Student: The target is a bacterial EthD domain-containing protein.

Target sequence: MRRIVSLHGHPTDPAAFDDYYRNTHTPLVQQIPGVSNVRFGHVLPMSDGSPAPFYLVSDVYFDDDAAFDTAQSSPEMAAALADVPRFATGGVTIMLCDFEDFPPMFGGPEGTSTRP

Starting minibinder: SKKLFIKKFAKLLKKFMDVLLKVKEPESFTFAVKTLVNFLVYFAKKAGIKYGQAQGVIDVFIKGVDEYAKMYPDAKEKYDEVYKVIDKAFKSLD

Tutor: Every structure and outcome here comes from comparing computed models, not from measurement.

Student: Binder E25, in a loop, forms a salt bridge with target R86. E25→K would impair recognition of the target. True?

Tutor: True, predicted recognition is greatly impaired. K25 keeps no stable contact, probably because a positive side chain cannot pair with the positive arginine. E25 stays.

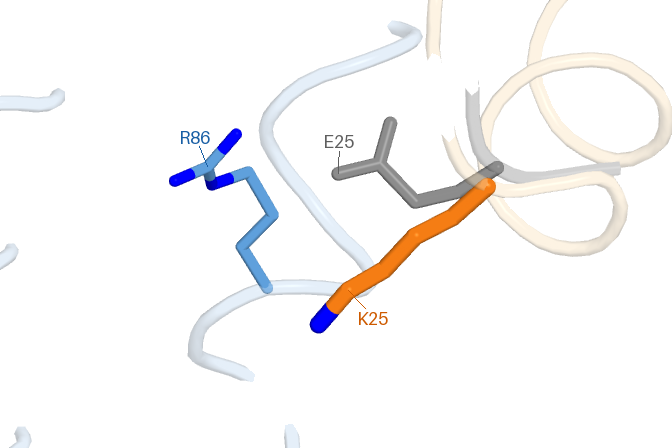
E25→K beside target R86, with the old side chain gray, the new one orange and target residues blue. Only one of the repeated predictions is pictured each time, with dashes for its possible hydrogen bonds; only those that persist from model to model count as bonds in the text.

Student: In the binder's first helix, L12 grazes target S73, and F16 lies against target S73, M77, A78 and L81. In its second, F31 covers target V84, P85, V92 and I94, and L36 meets target Q72. How does L12→E/F16→R/F31→N/L36→F rank against the start?

Tutor: The start is predicted to bind far more strongly. The mutant cannot be placed reliably on the target. Making three nonpolar residues polar may be responsible, but no single change can be blamed.

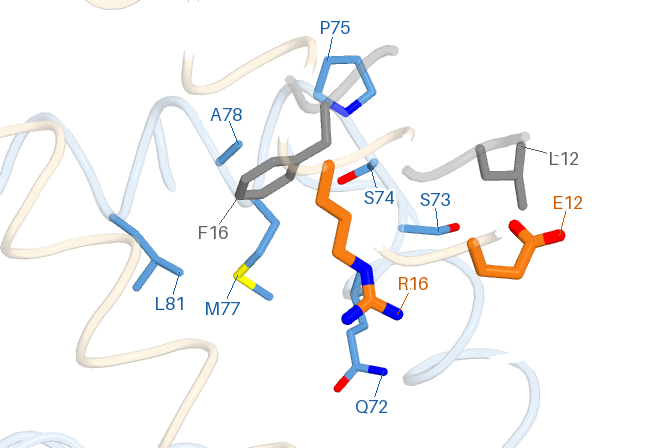
F16→R and L12→E near target S73, M77, A78 and L81.

Student: Does F31→M alone, replacing the ring over target V84, P85, V92 and I94, reduce affinity?

Tutor: Yes, it sharply reduces predicted affinity, and the binder's position becomes uncertain. Methionine is also nonpolar, so this patch may need the ring's broad, rigid shape.

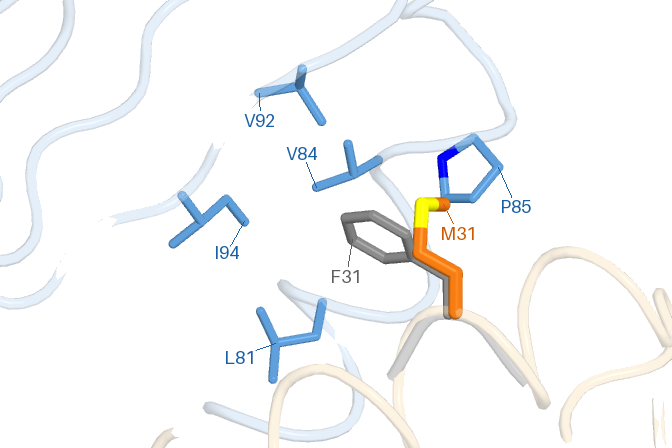
F31→M overlaid on the earlier design's pose, among target V84, P85, V92 and I94.

Student: F39, in the binder's second helix, contacts target I4, F68, I94 and L96. F39→L would impair recognition. True?

Tutor: True, modelled recognition suffers. L39 retains only target L96, and seems too small to span the nonpolar surface.

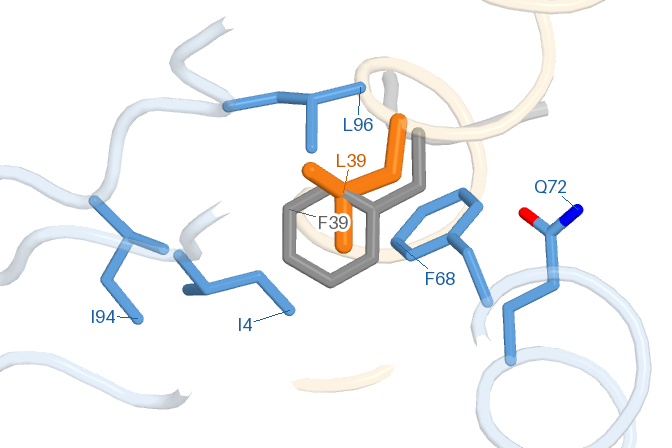
F39→L with target I4, F68, I94 and L96.

Student: Binder K15 brushes target P75, and binder L40 rests on target Q72. Binder Y42 meets target L96 and hydrogen-bonds to target D98. Including that same change at F39, which binds more strongly, K15→A/F39→L/L40→V/Y42→H or the start?

Tutor: The start, by a wide predicted margin. A15 and V40 have no lasting contacts, while L39 touches target L96 and H42 only skims it. The loss looks greater than with F39→L alone, suggesting that the other changes together add to it.

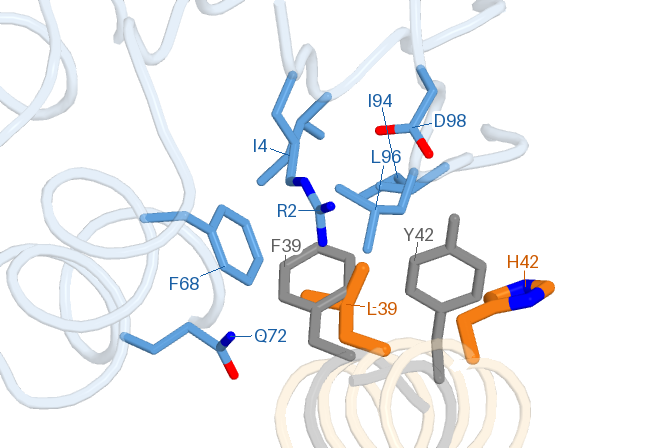
F39→L and Y42→H with target I4, F68, L96 and D98.

Student: F43, in the binder's second helix, hardly reaches target R2, D69 and Q72. Does F43→R reduce affinity?

Tutor: No, it raises predicted affinity. R43 lies against target F68 and forms a salt bridge with target D69, which probably outweighs sitting near the target's positive R2. This mutant becomes the best design so far.

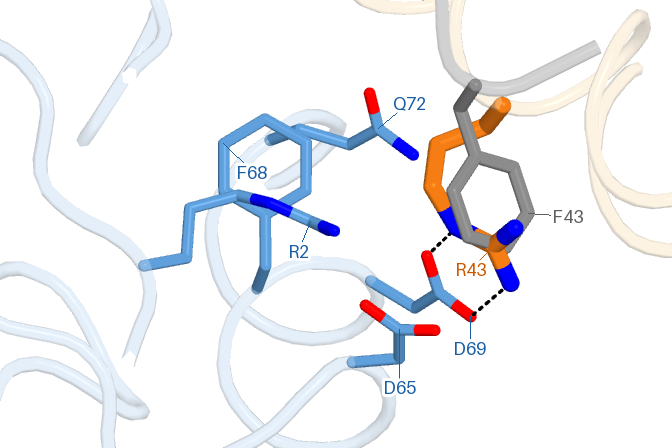
F43→R among target R2, F68, D69 and Q72.

Student: With R43 carried forward, take binder L36, which leans on target Q72. L36→I would impair recognition. True?

Tutor: Not true; predicted recognition stays about steady. I36 still meets target Q72, and binder V19 picks up target A79. Either isomer seems to fit, and L36 is retained.

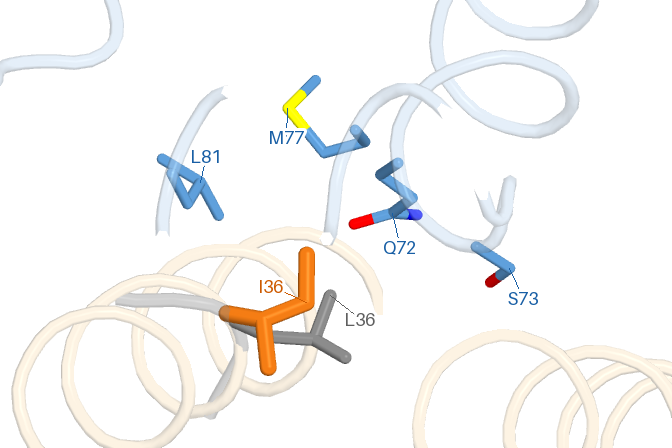
L36→I near target Q72, M77 and L81.

Student: Binder K46, further along that helix, pairs with target D65 but sits near target R2. How does K46→N rank against the best design so far?

Tutor: They look equivalent in the predictions. N46 only grazes target R2, so losing an attraction and a repulsion may cancel out. K46 stays.

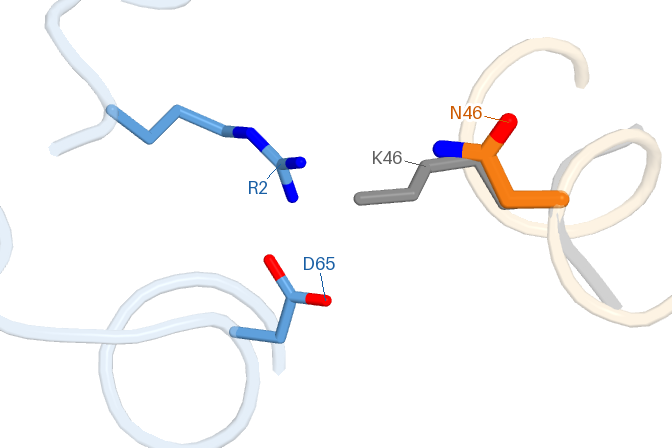
K46→N beside target R2 and D65.

Student: Binder F16 covers the target helix around M77, and binder V19 meets target P75 and A78. Binder E25 and E27 contact target R86 and P85, respectively. Does F16→H/V19→Y/E25→W/E27→Y reduce affinity?

Tutor: Yes, computed affinity falls steeply, and no dependable binding arrangement emerges. Removing the E25 charge and adding bulky rings could both contribute.

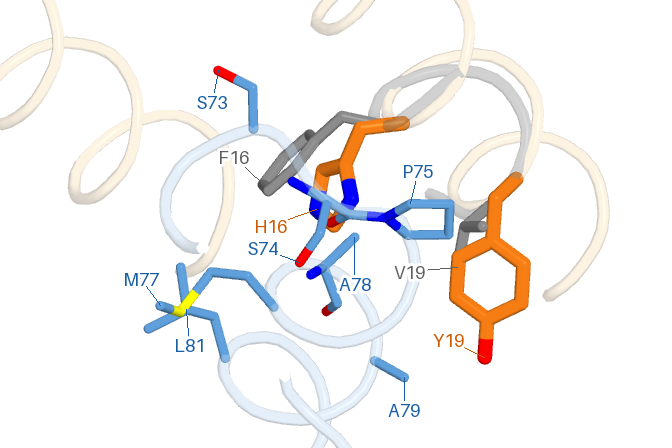
F16→H and V19→Y overlaid on the earlier design's pose, near target P75, M77 and A78.

Student: Binder E27 sits early in the second helix, against target P85. E27→Y alone would impair recognition. True?

Tutor: True, recognition is predicted to weaken. Y27 still rests on target P85, so the contacts do not explain the loss.

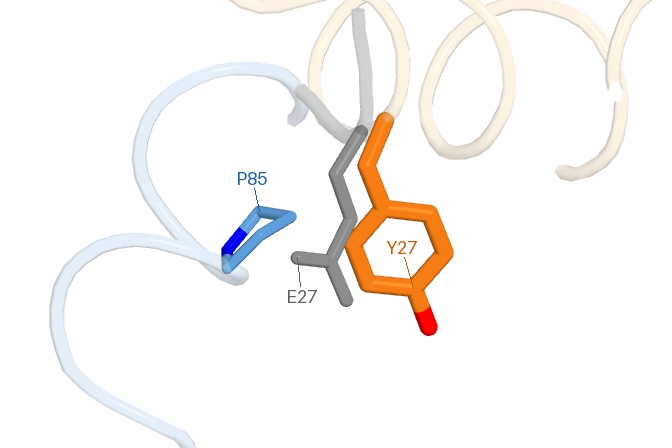
E27→Y beside target P85.

Student: Binder F16 and F31 cover the target patches around M77 and V92. Binder Y42 contacts target R2, L96 and D98, and binder K46 pairs with target D65. Which binds more strongly, F16→V/F31→H/Y42→V/K46→R or the best design so far?

Tutor: The best design so far is expected to bind much more strongly. The mutant's placement is unreliable, perhaps because three large aromatic residues become smaller or more polar at once.

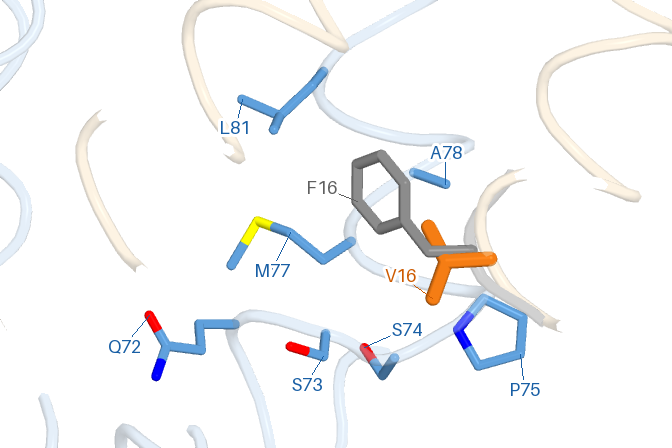
F16→V overlaid on the earlier design's pose, near target S73, M77, A78 and L81.

Student: Back at the ring over target V84, P85, V92 and I94, does F31→L reduce affinity?

Tutor: Yes, predicted affinity drops greatly. L31 keeps the others but misses target V92, and binder F39 loses target I94. As with methionine, being nonpolar apparently cannot make up for the ring's shape.

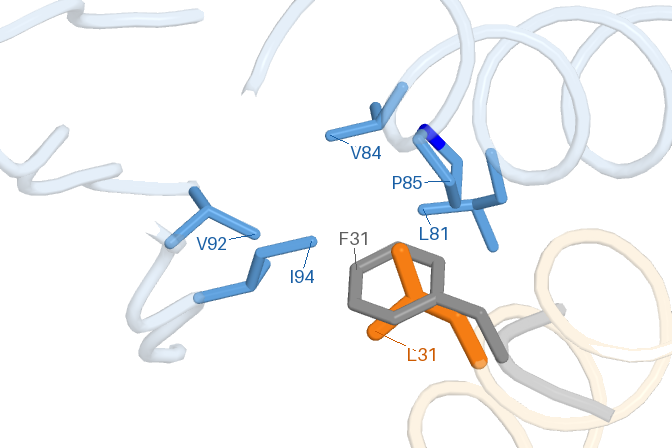
F31→L among target V84, P85, V92 and I94.

Student: Next door, binder A32 sits against target L81. A32→V would impair recognition. True?

Tutor: True, and severely in the model. V32 touches target L81 and A82, but binder F16 loses target L81 and binder L36 loses target Q72. The extra bulk probably wedges the surfaces apart.

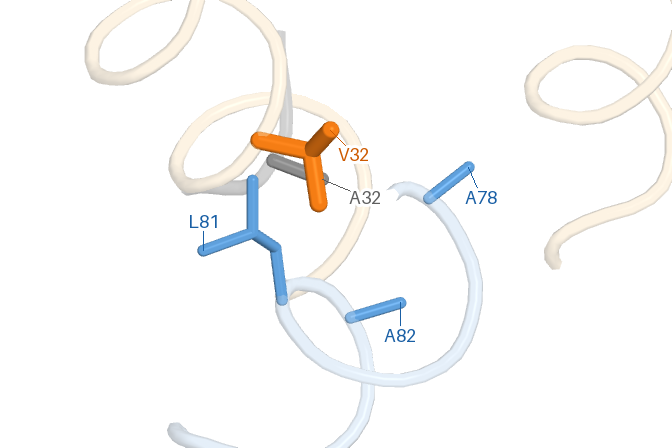
A32→V facing target A78, L81 and A82.

Student: F9, in the binder's first helix, now only skims target D69 and Q72. How does F9→E rank against the best design so far?

Tutor: The mutant appears stronger in the predictions and is carried forward. E9 merely brushes target Q72 and S73, but binder F39 and R43 both gain contact with Q72, R43 with a hydrogen bond. The benefit may therefore be indirect.

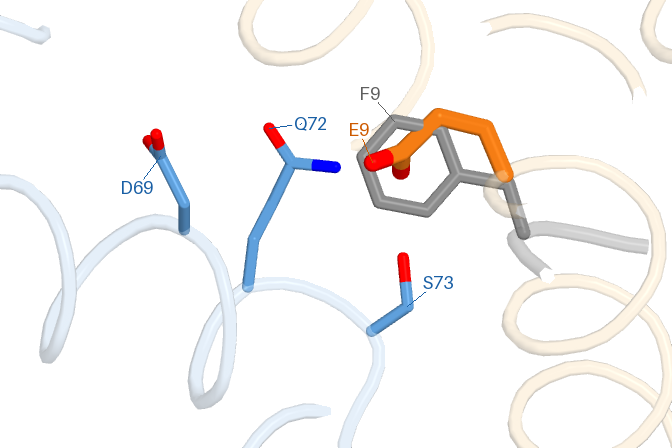
F9→E near target D69, Q72 and S73.

Student: Binder F16 contacts target S73, M77, A78 and L81, and binder T35 meets target L81 and I94. Binder F39 spans target I4, F68, Q72, I94 and L96, and binder Y42 reaches target L96 and D98. Does F16→Q/T35→V/F39→W/Y42→R reduce affinity?

Tutor: No, it raises predicted affinity, and all four changes are kept. Q16 hydrogen-bonds to the target backbone at Q72, S73 and S74. W39 spreads over target I4, Q72, M77, L81 and L96, V35 meets target L81, and R42 just grazes target L96. The backbone bonds and larger ring may outweigh the lost bond to target D98, though the credit belongs to the set.

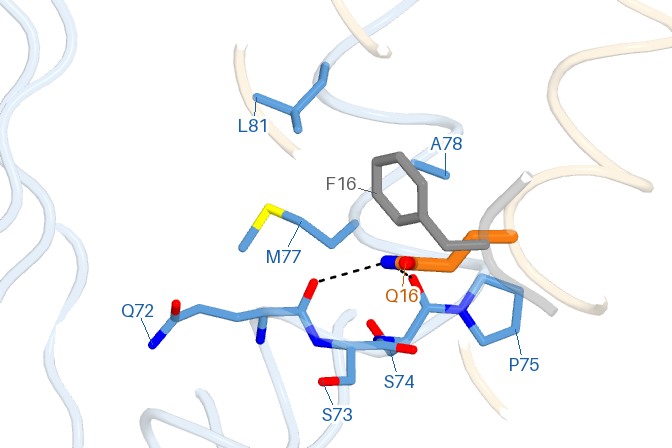
F16→Q beside target Q72, S73, S74 and A78.

Student: Binder R43 now rests on target D69 and hydrogen-bonds to target Q72 and S73. R43→L would impair recognition. True?

Tutor: Not true; modelled recognition holds about level. L43 scarcely reaches target D69 and Q72, and binder Q16 and F31 lose some contact. Binder E9 gains a hydrogen bond to target S73, which may compensate. R43 stays.

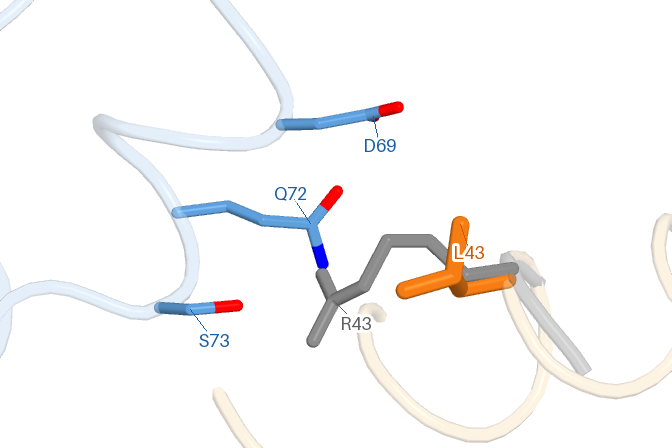
R43→L near target D69, Q72 and S73.

Student: Binder F31 now touches target L81 as well as V84, P85, V92 and I94. Which binds more strongly, F31→V or the best design so far?

Tutor: The best design so far, by a large computed margin. V31 makes no consistent contact, and binder Q16 and R43 lose their hydrogen bonds to target S73. Valine is probably too short to seat the binder on this patch.

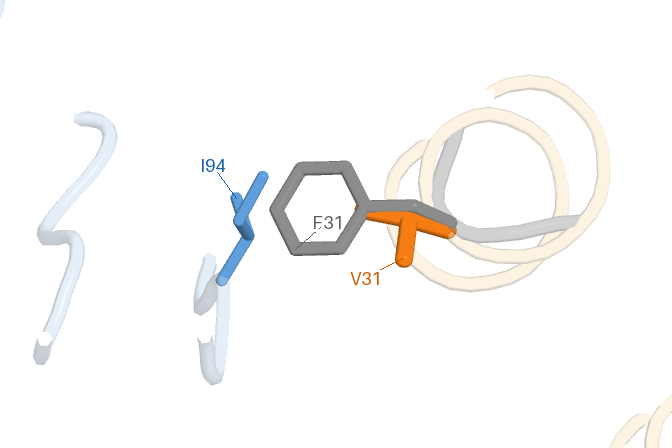
F31→V near target I94, with the old binder overlaid on the new pose.

Student: Binder Q16 bonds to the target backbone from Q72 to S74. Binder E27 meets target P85, binder R42 grazes target L96, and binder K46 pairs with target D65. Does Q16→M/E27→L/R42→Y/K46→M reduce affinity?

Tutor: No, it leaves predicted affinity roughly as is, and none of these is adopted. M16 lacks the backbone bonds but still lies against target S73, S74 and A78, and L27 keeps target P85. Y42 and M46 find no stable partner, and binder R43 loses target D69. The contacts do not show what offsets these losses.

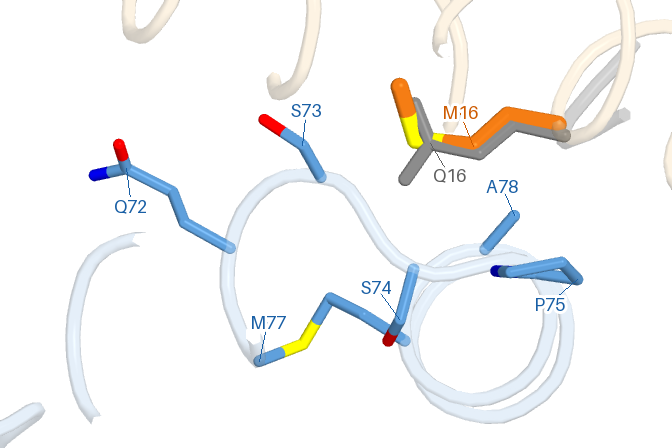
Q16→M beside target Q72, S73, S74 and A78.

Student: Binder E9 and R42 lightly touch target S73 and L96, respectively, while binder K24, in the loop, and N38, in the second helix, have no regular partner. E9→M/K24→E/N38→K/R42→Y would impair recognition. True?

Tutor: Not true; predicted recognition is about unchanged, so the best design so far stands. M9 skims target S73, the other three make no persistent contact, and binder R43 loses its hydrogen bond to target Q72. These positions probably tolerate the changes because they lie at the margins.

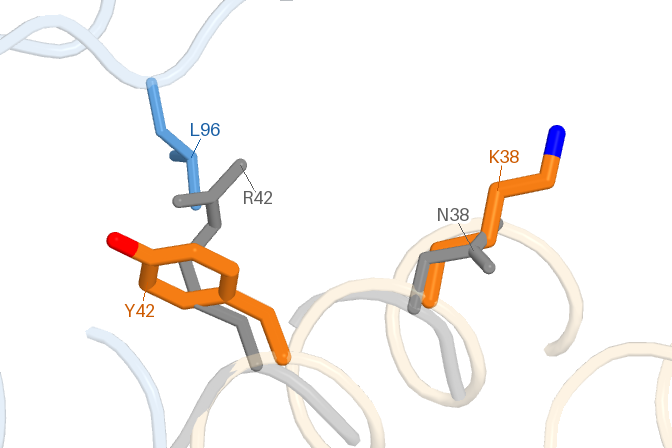
R42→Y and N38→K with target L96.

Student: Which design comes out best overall?

Tutor: The one carrying F9→E/F16→Q/T35→V/F39→W/Y42→R/F43→R. It is predicted to bind far better than the start, with a confidently modelled interface.

Its sequence: SKKLFIKKEAKLLKKQMDVLLKVKEPESFTFAVKVLVNWLVRRAKKAGIKYGQAQGVIDVFIKGVDEYAKMYPDAKEKYDEVYKVIDKAFKSLD

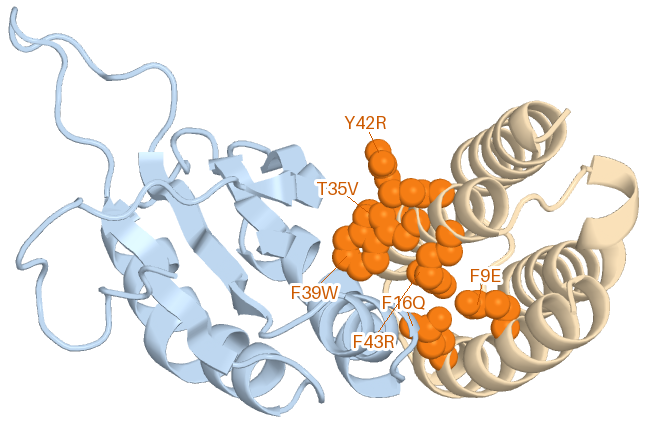
The final complex, with the target pale blue, the binder pale orange and side chains that differ from the start as orange spheres.

Student: What does this target want from a binder?

Tutor: The predictions favor two aromatic anchors on the binder's second helix: phenylalanine at 31, over target V84, P85, V92 and I94, and a large ring at 39, reaching target I4 and L96. Between them, they favor a small residue at 32, against target L81, and in the loop a glutamate at 25 to pair with target R86.

Elsewhere there is more latitude. Binder position 16 suits glutamine against the target backbone, though methionine does about as well alongside other changes. Glutamate at 9 and arginine at 43 are each favored over phenylalanine near target D69 and Q72, but neither charge looks essential once the rest is in place. The predictions argue against methionine, leucine or valine at 31, leucine at 39, added bulk at 32, tyrosine at 27 and a reversed charge at 25.